Biochemist: A tyrosine on one helix marks the site on our target, a helix-turn-helix transcriptional regulator from Staphylococcus.

The target sequence: MSEVIVKKEPVTLKVLRAKHNYTQAQAGAKVGVSGDVWHNWEKGKTFPNIPQLQRIEKEYDVTYNDIIFLTNNNG

The starting antibody Fv: VH: QVQLQQPGAEVVKPGASVRLSCKASGYTFTYAAINWVKQRPGQGLEWIGNIYPYNGKTNHNEKFKSKATLTADTSSSTAYMQLSSLTSDDSAVYYCARSRPPPFQIDYWGQGTTLTVSS VL: DVQMTQSPASLSVSVGETVTITCRASENIYGWLAWYQQKQGKSPQLLVYAASRLSAGVPSRFSGSGSGTQYSLKINSLQSEDFGSYYCQHTYNTYGTFGSGTKLEIK

Backbone model:
Amino acid sequence: MSEVIVKKEPVTLKVLRAKHNYTQAQAGAKVGVSGDVWHNWEKGKTFPNIPQLQRIEKEYDVTYNDIIFLTNNNG
Amino acid sequence: QVQLQQPGAEVVKPGASVRLSCKASGYTFTYAAINWVKQRPGQGLEWIGNIYPYNGKTNHNEKFKSKATLTADTSSSTAYMQLSSLTSDDSAVYYCARSRPPPFQIDYWGQGTTLTVSS
Amino acid sequence: DVQMTQSPASLSVSVGETVTITCRASENIYGWLAWYQQKQGKSPQLLVYAASRLSAGVPSRFSGSGSGTQYSLKINSLQSEDFGSYYCQHTYNTYGTFGSGTKLEIK
Repeated sequence: MSEVIVKKEPVTLKVLRAKHNYTQAQAGAKVGVSGDVWHNWEKGKTFPNIPQLQRIEKEYDVTYNDIIFLTNNNG
Repeated sequence: QVQLQQPGAEVVKPGASVRLSCKASGYTFTYAAINWVKQRPGQGLEWIGNIYPYNGKTNHNEKFKSKATLTADTSSSTAYMQLSSLTSDDSAVYYCARSRPPPFQIDYWGQGTTLTVSS
Repeated sequence: DVQMTQSPASLSVSVGETVTITCRASENIYGWLAWYQQKQGKSPQLLVYAASRLSAGVPSRFSGSGSGTQYSLKINSLQSEDFGSYYCQHTYNTYGTFGSGTKLEIK
């Protein structure tokens, strides 16, 4: 099995970040937000606005439909 | 395949309550919200409210806050809407519909339950 | 609560024509707008979300545009299967107010 996640399976923001080996601060910086904002997105406390969603799609090469935002998976 | 299963019809008497069900399949129930939408015959769509099954939070259109009670059972992947003190104005089709944050648009609709409030 | 004013209420047009339907919000909704199609006797279906994004499987003859308080749905080269009712919906602040609808009739 390659390390590449199958594009049609939905993934969390935490999995996207882990695939790139980013800290939350690094992941946030890629889309113009702080690590704390990215952390709150991973926890489902807050959500990206439309421009931020577009940047996530561009910078992480994903579509909106492949992302899971509602999760309790905050280990 | 995402599916939202609703009973086709319910007939109830004025003054009663009814609980409408919406069974979700084809996705993880806690990853999305369930919305409820009313449509009277020949009329437009009215948003009633939604529920987030993962934490039980609800939001209501103020018009429906005293009429509709929204619940969810994560063990059965089923959302419910209870409508109280039914009148003929409550006769309508009621859709359940999934939305995901963000940007919260409805991406899948149930087939609707036709509720008839009749003497 | 944000009010949605949708126009026109109805249109009668021929196959092959171009149609534009508009929605105006009572305050800025920052692109948080969706469009739905409802054919007679059927559930609504998502056409456009986030003002301009086509839902999967929607033909490219449909397009959405707008910002601020003004939004439009355009149907280029209308097909016979496009008749029915069209609704806008704002999704700003997780509320779901719909426009009043536009009935599209094929002449």

Structural biologist: However plausible, all the structures and binding effects here are computed, not measured. H: and L: mark the antibody's heavy and light chains, each numbered sequentially; unprefixed residues are the target's. Each step modifies the baseline, the best design so far.

Biochemist: Is a variant with H:Tyr31 to Met, H:Arg100 to Gln, L:Tyr49 to His and L:Ala50 to Phe worth pursuing?

Structural biologist: No, predicted binding is far worse. H:Arg100, in CDR-H3, hydrogen-bonds to Tyr64, Asn65 and the Ile67 backbone; the other three originally touch Ile68, Tyr64 and Ile50, respectively. The variant cannot be placed reliably, so its contacts are unknown.

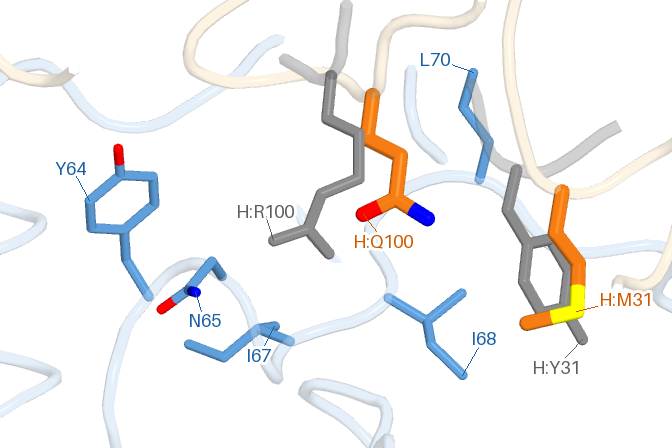
H:Arg100 to Gln and H:Tyr31 to Met near Tyr64 and Ile68, with old side chains gray, new ones orange and target residues blue. In every panel, a dashed line is a polar contact in that particular model; the text follows the consensus of the predictions, so the two can differ.

Biochemist: What affinity change is expected from H:Tyr52 to Phe, H:Arg100 to Ser, H:Pro102 to Ile and L:Tyr49 to Phe?

Structural biologist: A decrease, with no dependable structure. Serine is probably too short for arginine's hydrogen bonds, and isoleucine may disturb proline's fit against Phe47, Pro48 and Phe69.

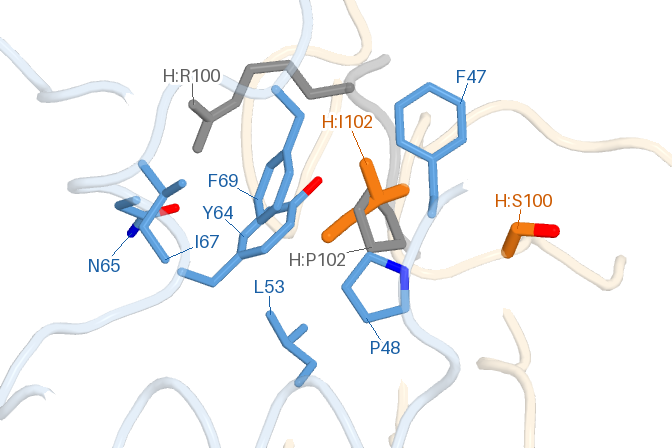
H:Pro102 to Ile and H:Arg100 to Ser near Phe47 and Asn65.

Biochemist: After H:Tyr54 to Ser, H:Gln105 to Gly and L:Asn93 to Thr, does binding go down?

Structural biologist: Yes, in the prediction. Only H:Tyr54, in CDR-H2, has a substantial contact to lose, with Leu70. The new geometry is uncertain, leaving the cause open.

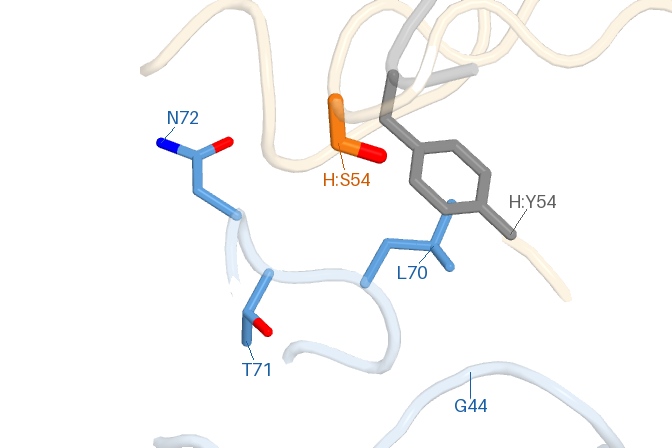
H:Tyr54 to Ser near Leu70.

Biochemist: Evaluate H:Phe104 to Leu, L:Trp32 to Ile and L:Arg53 to Lys.

Structural biologist: Modelled affinity decreases. The aromatic rings cover Phe47, Asn49 and Ile50, and the arginine forms a salt bridge with Glu57. Smaller replacements may reach less well, though their placement is unresolved.

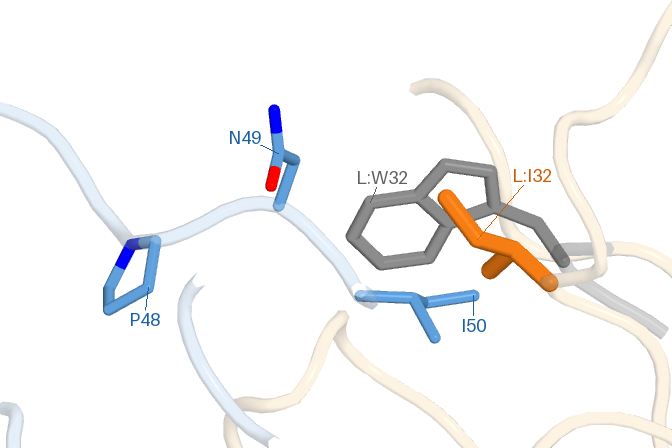
L:Trp32 to Ile near Asn49 and Ile50, overlaid on the earlier pose.

Biochemist: Are H:Tyr54 to Ser, H:Pro103 to Leu and L:Trp32 to Pro worth pursuing?

Structural biologist: Yes, predicted binding improves, and this becomes the baseline. Where H:Pro103 meets only Tyr64, leucine also reaches Ile50 and Leu53, and H:Gln105 now settles against Tyr64. Covering that hydrophobic patch plausibly outweighs the losses: H:Ser54 gives up Leu70, L:Pro32 keeps Ile50 but not Asn49, and L:Ala50 loosens from Ile50.

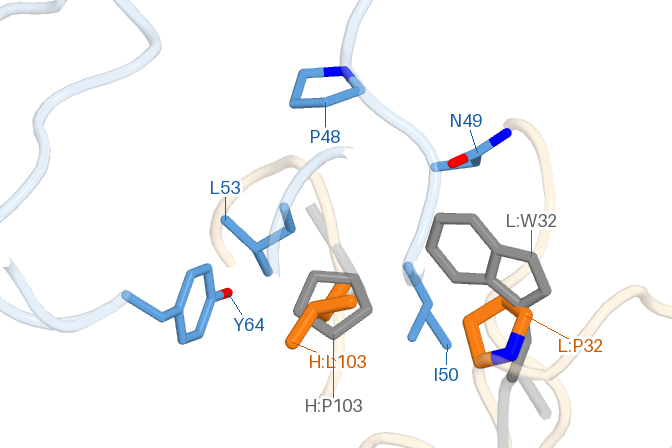
H:Pro103 to Leu and L:Trp32 to Pro near Ile50, Leu53 and Tyr64.

Biochemist: What change is expected from H:Tyr31 to Asp, H:Tyr52 to Phe, H:Pro101 to Glu and L:Ala50 to Val?

Structural biologist: A large decrease, without a trustworthy pose. H:Tyr31 lies against Ile68, and H:Pro101 against Phe47, Phe69 and Leu70. Burying carboxylates on these nonpolar surfaces is probably costly.

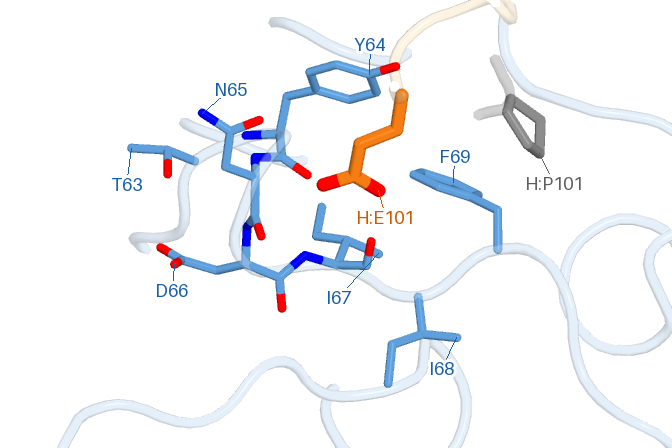
H:Pro101 to Glu near Tyr64 and Phe69, overlaid on the earlier pose.

Biochemist: Does binding fall with H:Ala32 to Leu, H:Tyr52 to Phe, H:Ser54 to Thr and H:Pro102 to Tyr?

Structural biologist: Yes, computed binding falls sharply. H:Pro102 nestles among Pro48, Leu53, Tyr64 and Phe69, where tyrosine may not fit. No clear structure confirms that.

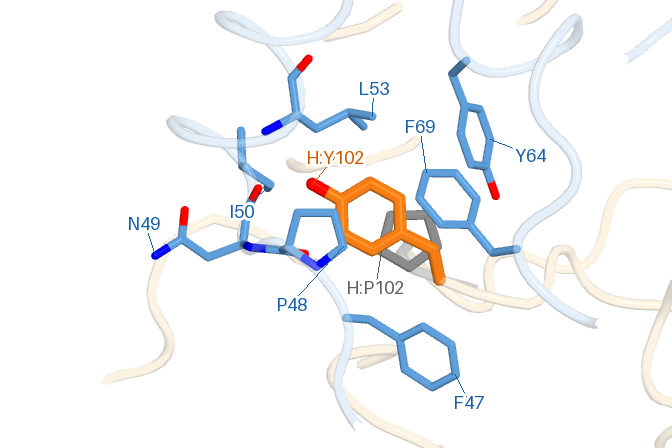
H:Pro102 to Tyr near Pro48 and Phe69, overlaid on the earlier pose.

Biochemist: Evaluate H:Tyr52 to Trp, H:Pro101 to Phe, H:Gln105 to Gly and L:Pro32 to Tyr.

Structural biologist: Predicted affinity drops greatly, and the antibody sits differently. H:Trp52 leaves Leu70 for Ile50 and Gln54, while L:Tyr32 leaves Ile50 for Ile68 and Phe69. H:Phe101 trades Leu70 for Pro48 and Leu53, and H:Gly105 loses Tyr64. Together, the larger rings may not suit the original orientation.

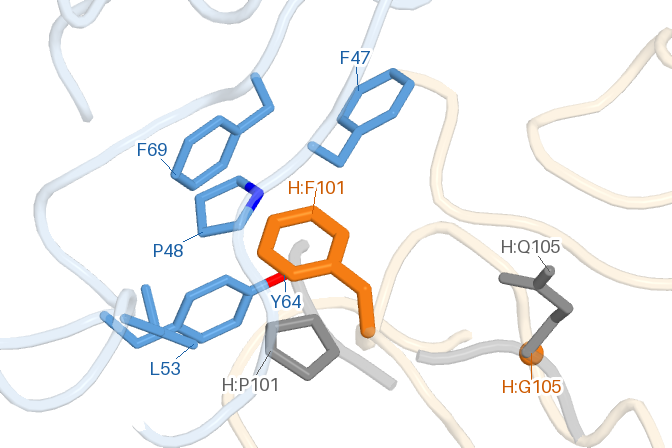
H:Pro101 to Phe and H:Gln105 to Gly near Phe47 and Tyr64, with the old binder overlaid on the new pose.

Biochemist: Is it worth pursuing H:Ser54 to Tyr, H:Arg100 to Leu, H:Pro101 to Phe and L:Tyr30 to Asp?

Structural biologist: No, modelled binding is much worse, and the arrangement is uncertain. Leucine's side chain cannot replace arginine's hydrogen bonds to Asn65 and Ile67, which may contribute.

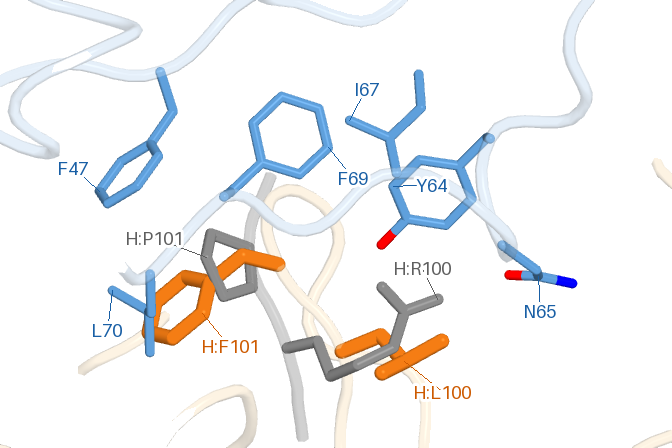
H:Pro101 to Phe and H:Arg100 to Leu near Phe47 and Asn65.

Biochemist: What is expected from H:Tyr52 to Leu, H:Pro101 to Phe and L:Tyr49 to Phe?

Structural biologist: Lower predicted affinity. H:Phe101 keeps Phe47 but exchanges Phe69 and Leu70 for Thr71 and a backbone hydrogen bond to Tyr64. L:Phe49 retains Tyr64, but H:Leu52 loses Leu70, and packing elsewhere on Phe47, Ile50 and Leu53 slips. Gains around Leu70, Thr71 and Asn72 apparently cannot compensate.

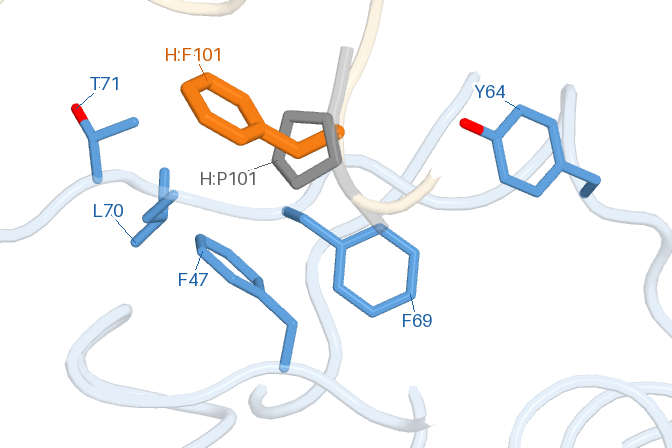
H:Pro101 to Phe near Phe47 and Thr71.

Biochemist: Does binding go down after H:Asn55 to Asp, H:Leu103 to Pro and H:Gln105 to Gly?

Structural biologist: Yes, steeply in the prediction, with no settled pose. Restoring proline probably sacrifices leucine's reach to Ile50 and Leu53, and glycine removes glutamine's hydrogen bond to Tyr64.

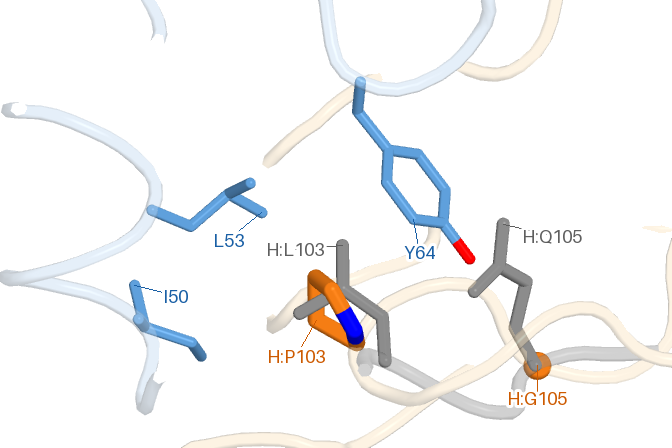
H:Leu103 to Pro and H:Gln105 to Gly near Leu53 and Tyr64, overlaid on the earlier pose.

Biochemist: Evaluate H:Tyr52 to Val, H:Pro101 to Leu and L:Arg53 to Lys.

Structural biologist: Computed affinity decreases greatly. These mutations alter two Leu70 contacts and the Glu57 salt bridge. The new contacts are unclear, but leucine lacks the ring that may brace CDR-H3.

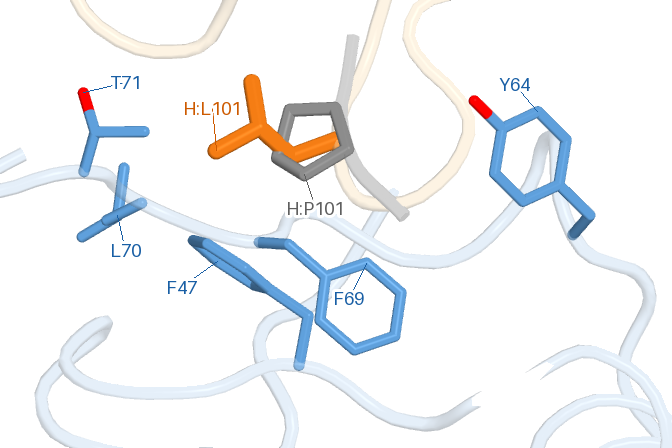
H:Pro101 to Leu near Phe47 and Leu70.

Biochemist: What change is expected for H:Lys57 to Asn, H:Pro101 to Asn and H:Gln105 to Gly?

Structural biologist: A large decrease, and no reliable placement. H:Lys57 has no lasting contact, so a likelier cause is polar asparagine facing Phe47, Phe69 and Leu70, perhaps compounded by glycine loosening the loop.

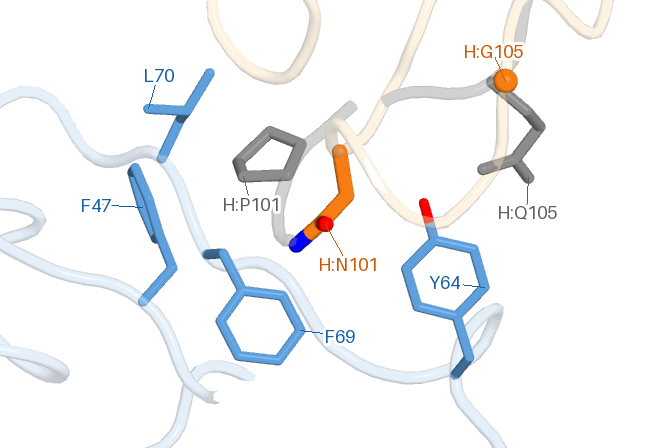
H:Pro101 to Asn and H:Gln105 to Gly near Phe47 and Tyr64, overlaid on the earlier pose.

Biochemist: Are H:Thr30 to Leu, H:Pro101 to Trp and L:Arg53 to Phe worth pursuing?

Structural biologist: No, predicted binding is far weaker. The structure is doubtful, but tryptophan may crowd proline's place beside Phe47, and phenylalanine cannot pair with Glu57's charge.

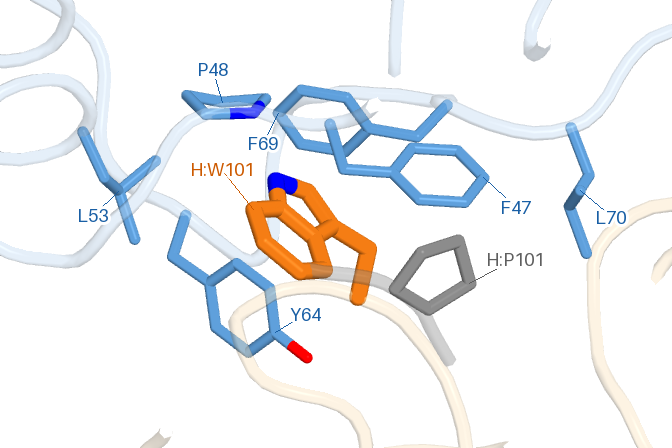
H:Pro101 to Trp near Phe47 and Phe69, overlaid on the earlier pose.

Biochemist: What is expected from H:Ala32 to Ser, H:Arg100 to Ser, H:Pro102 to Asn and L:Pro32 to Tyr?

Structural biologist: A large loss of modelled affinity. No convincing complex emerges, possibly because arginine's hydrogen bonds and H:Pro102's nonpolar packing disappear together.

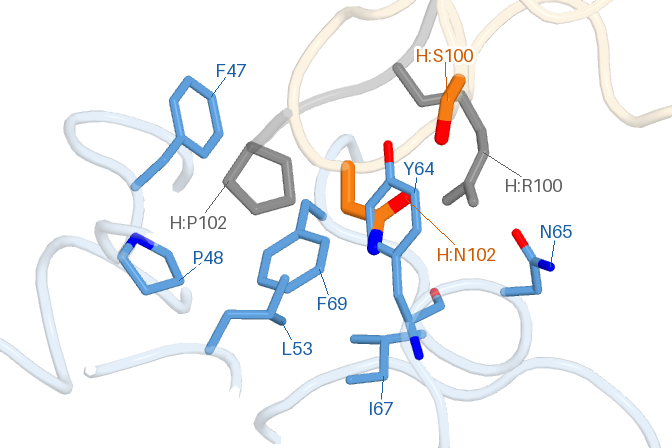
H:Pro102 to Asn and H:Arg100 to Ser near Tyr64 and Asn65, overlaid on the earlier pose.

Biochemist: Does binding drop with H:Pro101 to Phe, L:Tyr30 to Lys and L:Pro32 to Tyr?

Structural biologist: No, it is predicted to stay about level, so the baseline stands. H:Phe101 again swaps Phe69 and Leu70 for Thr71 and Tyr64, while L:Tyr32 keeps Ile50 and L:Lys30 only grazes it. Gains and losses seem to balance, so this setting tolerates replacing H:Pro101.

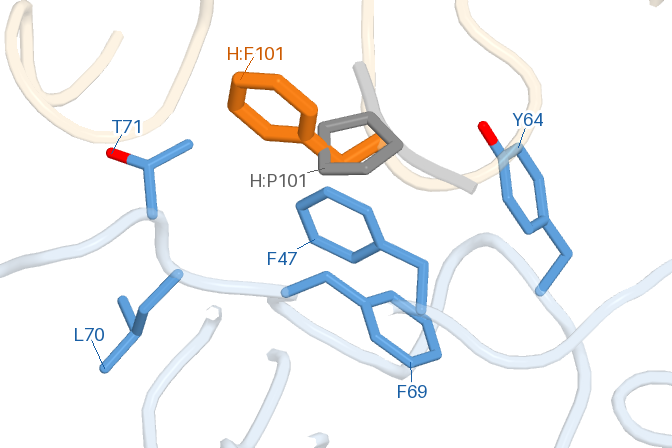
H:Pro101 to Phe near Phe47, Tyr64 and Thr71.

Biochemist: Evaluate H:Tyr52 to Thr, H:Phe104 to Trp, L:Tyr30 to Lys and L:Thr94 to Val.

Structural biologist: Predicted affinity increases, giving a new baseline. H:Thr52 keeps Leu70, and H:Trp104 keeps Phe47, perhaps covering it better with its broader ring. Neither light-chain replacement makes steady contact, and H:Gln105 eases off Tyr64. No single mutation can take the credit.

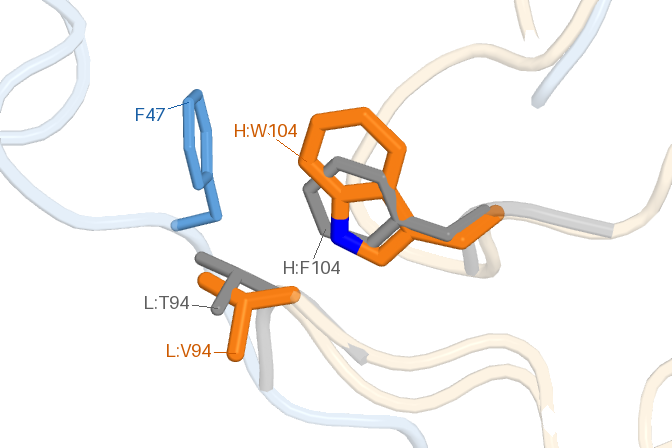
H:Phe104 to Trp and L:Thr94 to Val, shown with Phe47.

Biochemist: Is it worth pursuing H:Gln105 to Gly, H:Ile106 to Leu, L:Tyr92 to Ser and L:Tyr95 to Ser?

Structural biologist: Yes, computed binding improves, and all four are kept. Contacts don't explain it: glutamine only brushes Tyr64, and none of the new CDR-H3 or CDR-L3 residues steadily touches the target.

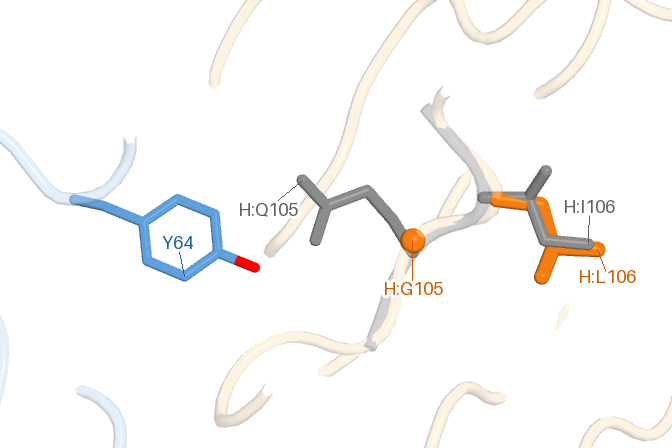
H:Gln105 to Gly and H:Ile106 to Leu, shown with Tyr64.

Biochemist: Which design is best overall?

Structural biologist: That last one, with a confidently modelled interface and far better predicted binding than the start: VH: QVQLQQPGAEVVKPGASVRLSCKASGYTFTYAAINWVKQRPGQGLEWIGNITPSNGKTNHNEKFKSKATLTADTSSSTAYMQLSSLTSDDSAVYYCARSRPPLWGLDYWGQGTTLTVSS VL: DVQMTQSPASLSVSVGETVTITCRASENIKGPLAWYQQKQGKSPQLLVYAASRLSAGVPSRFSGSGSGTQYSLKINSLQSEDFGSYYCQHTSNVSGTFGSGTKLEIK

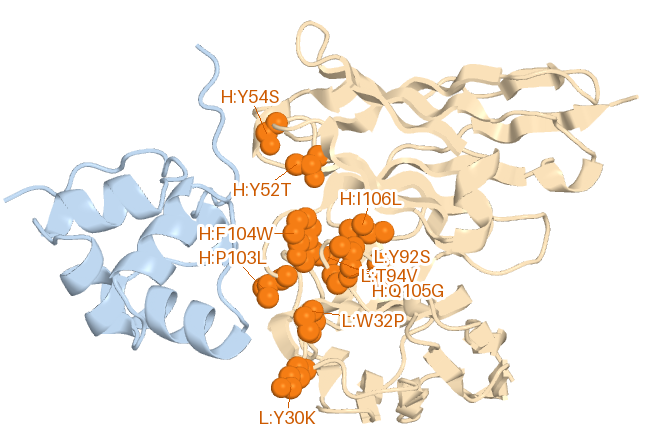
The final complex, with the target pale blue, the binder pale orange and side chains changed from the start as orange spheres.

Biochemist: What does this target want from a binder?

Structural biologist: The predictions favor a largely hydrophobic CDR-H3 with a polar anchor, H:Arg100, bonding to Tyr64, Asn65 and Ile67. Compact H:Pro101 and H:Pro102 fit around Phe69, aliphatic H:Leu103 spans Ile50, Leu53 and Tyr64, and aromatic H:Trp104 covers Phe47. Around them, H:Tyr31 meets Ile68, H:Thr52 meets Leu70, L:Pro32 meets Ile50, L:Tyr49 meets Tyr64, and positive L:Arg53 pairs with Glu57.

They disfavor replacing either arginine, putting polar residues at those two CDR-H3 prolines, or returning H:Leu103 to proline. Since the mutations come in groups, each preference remains an inference.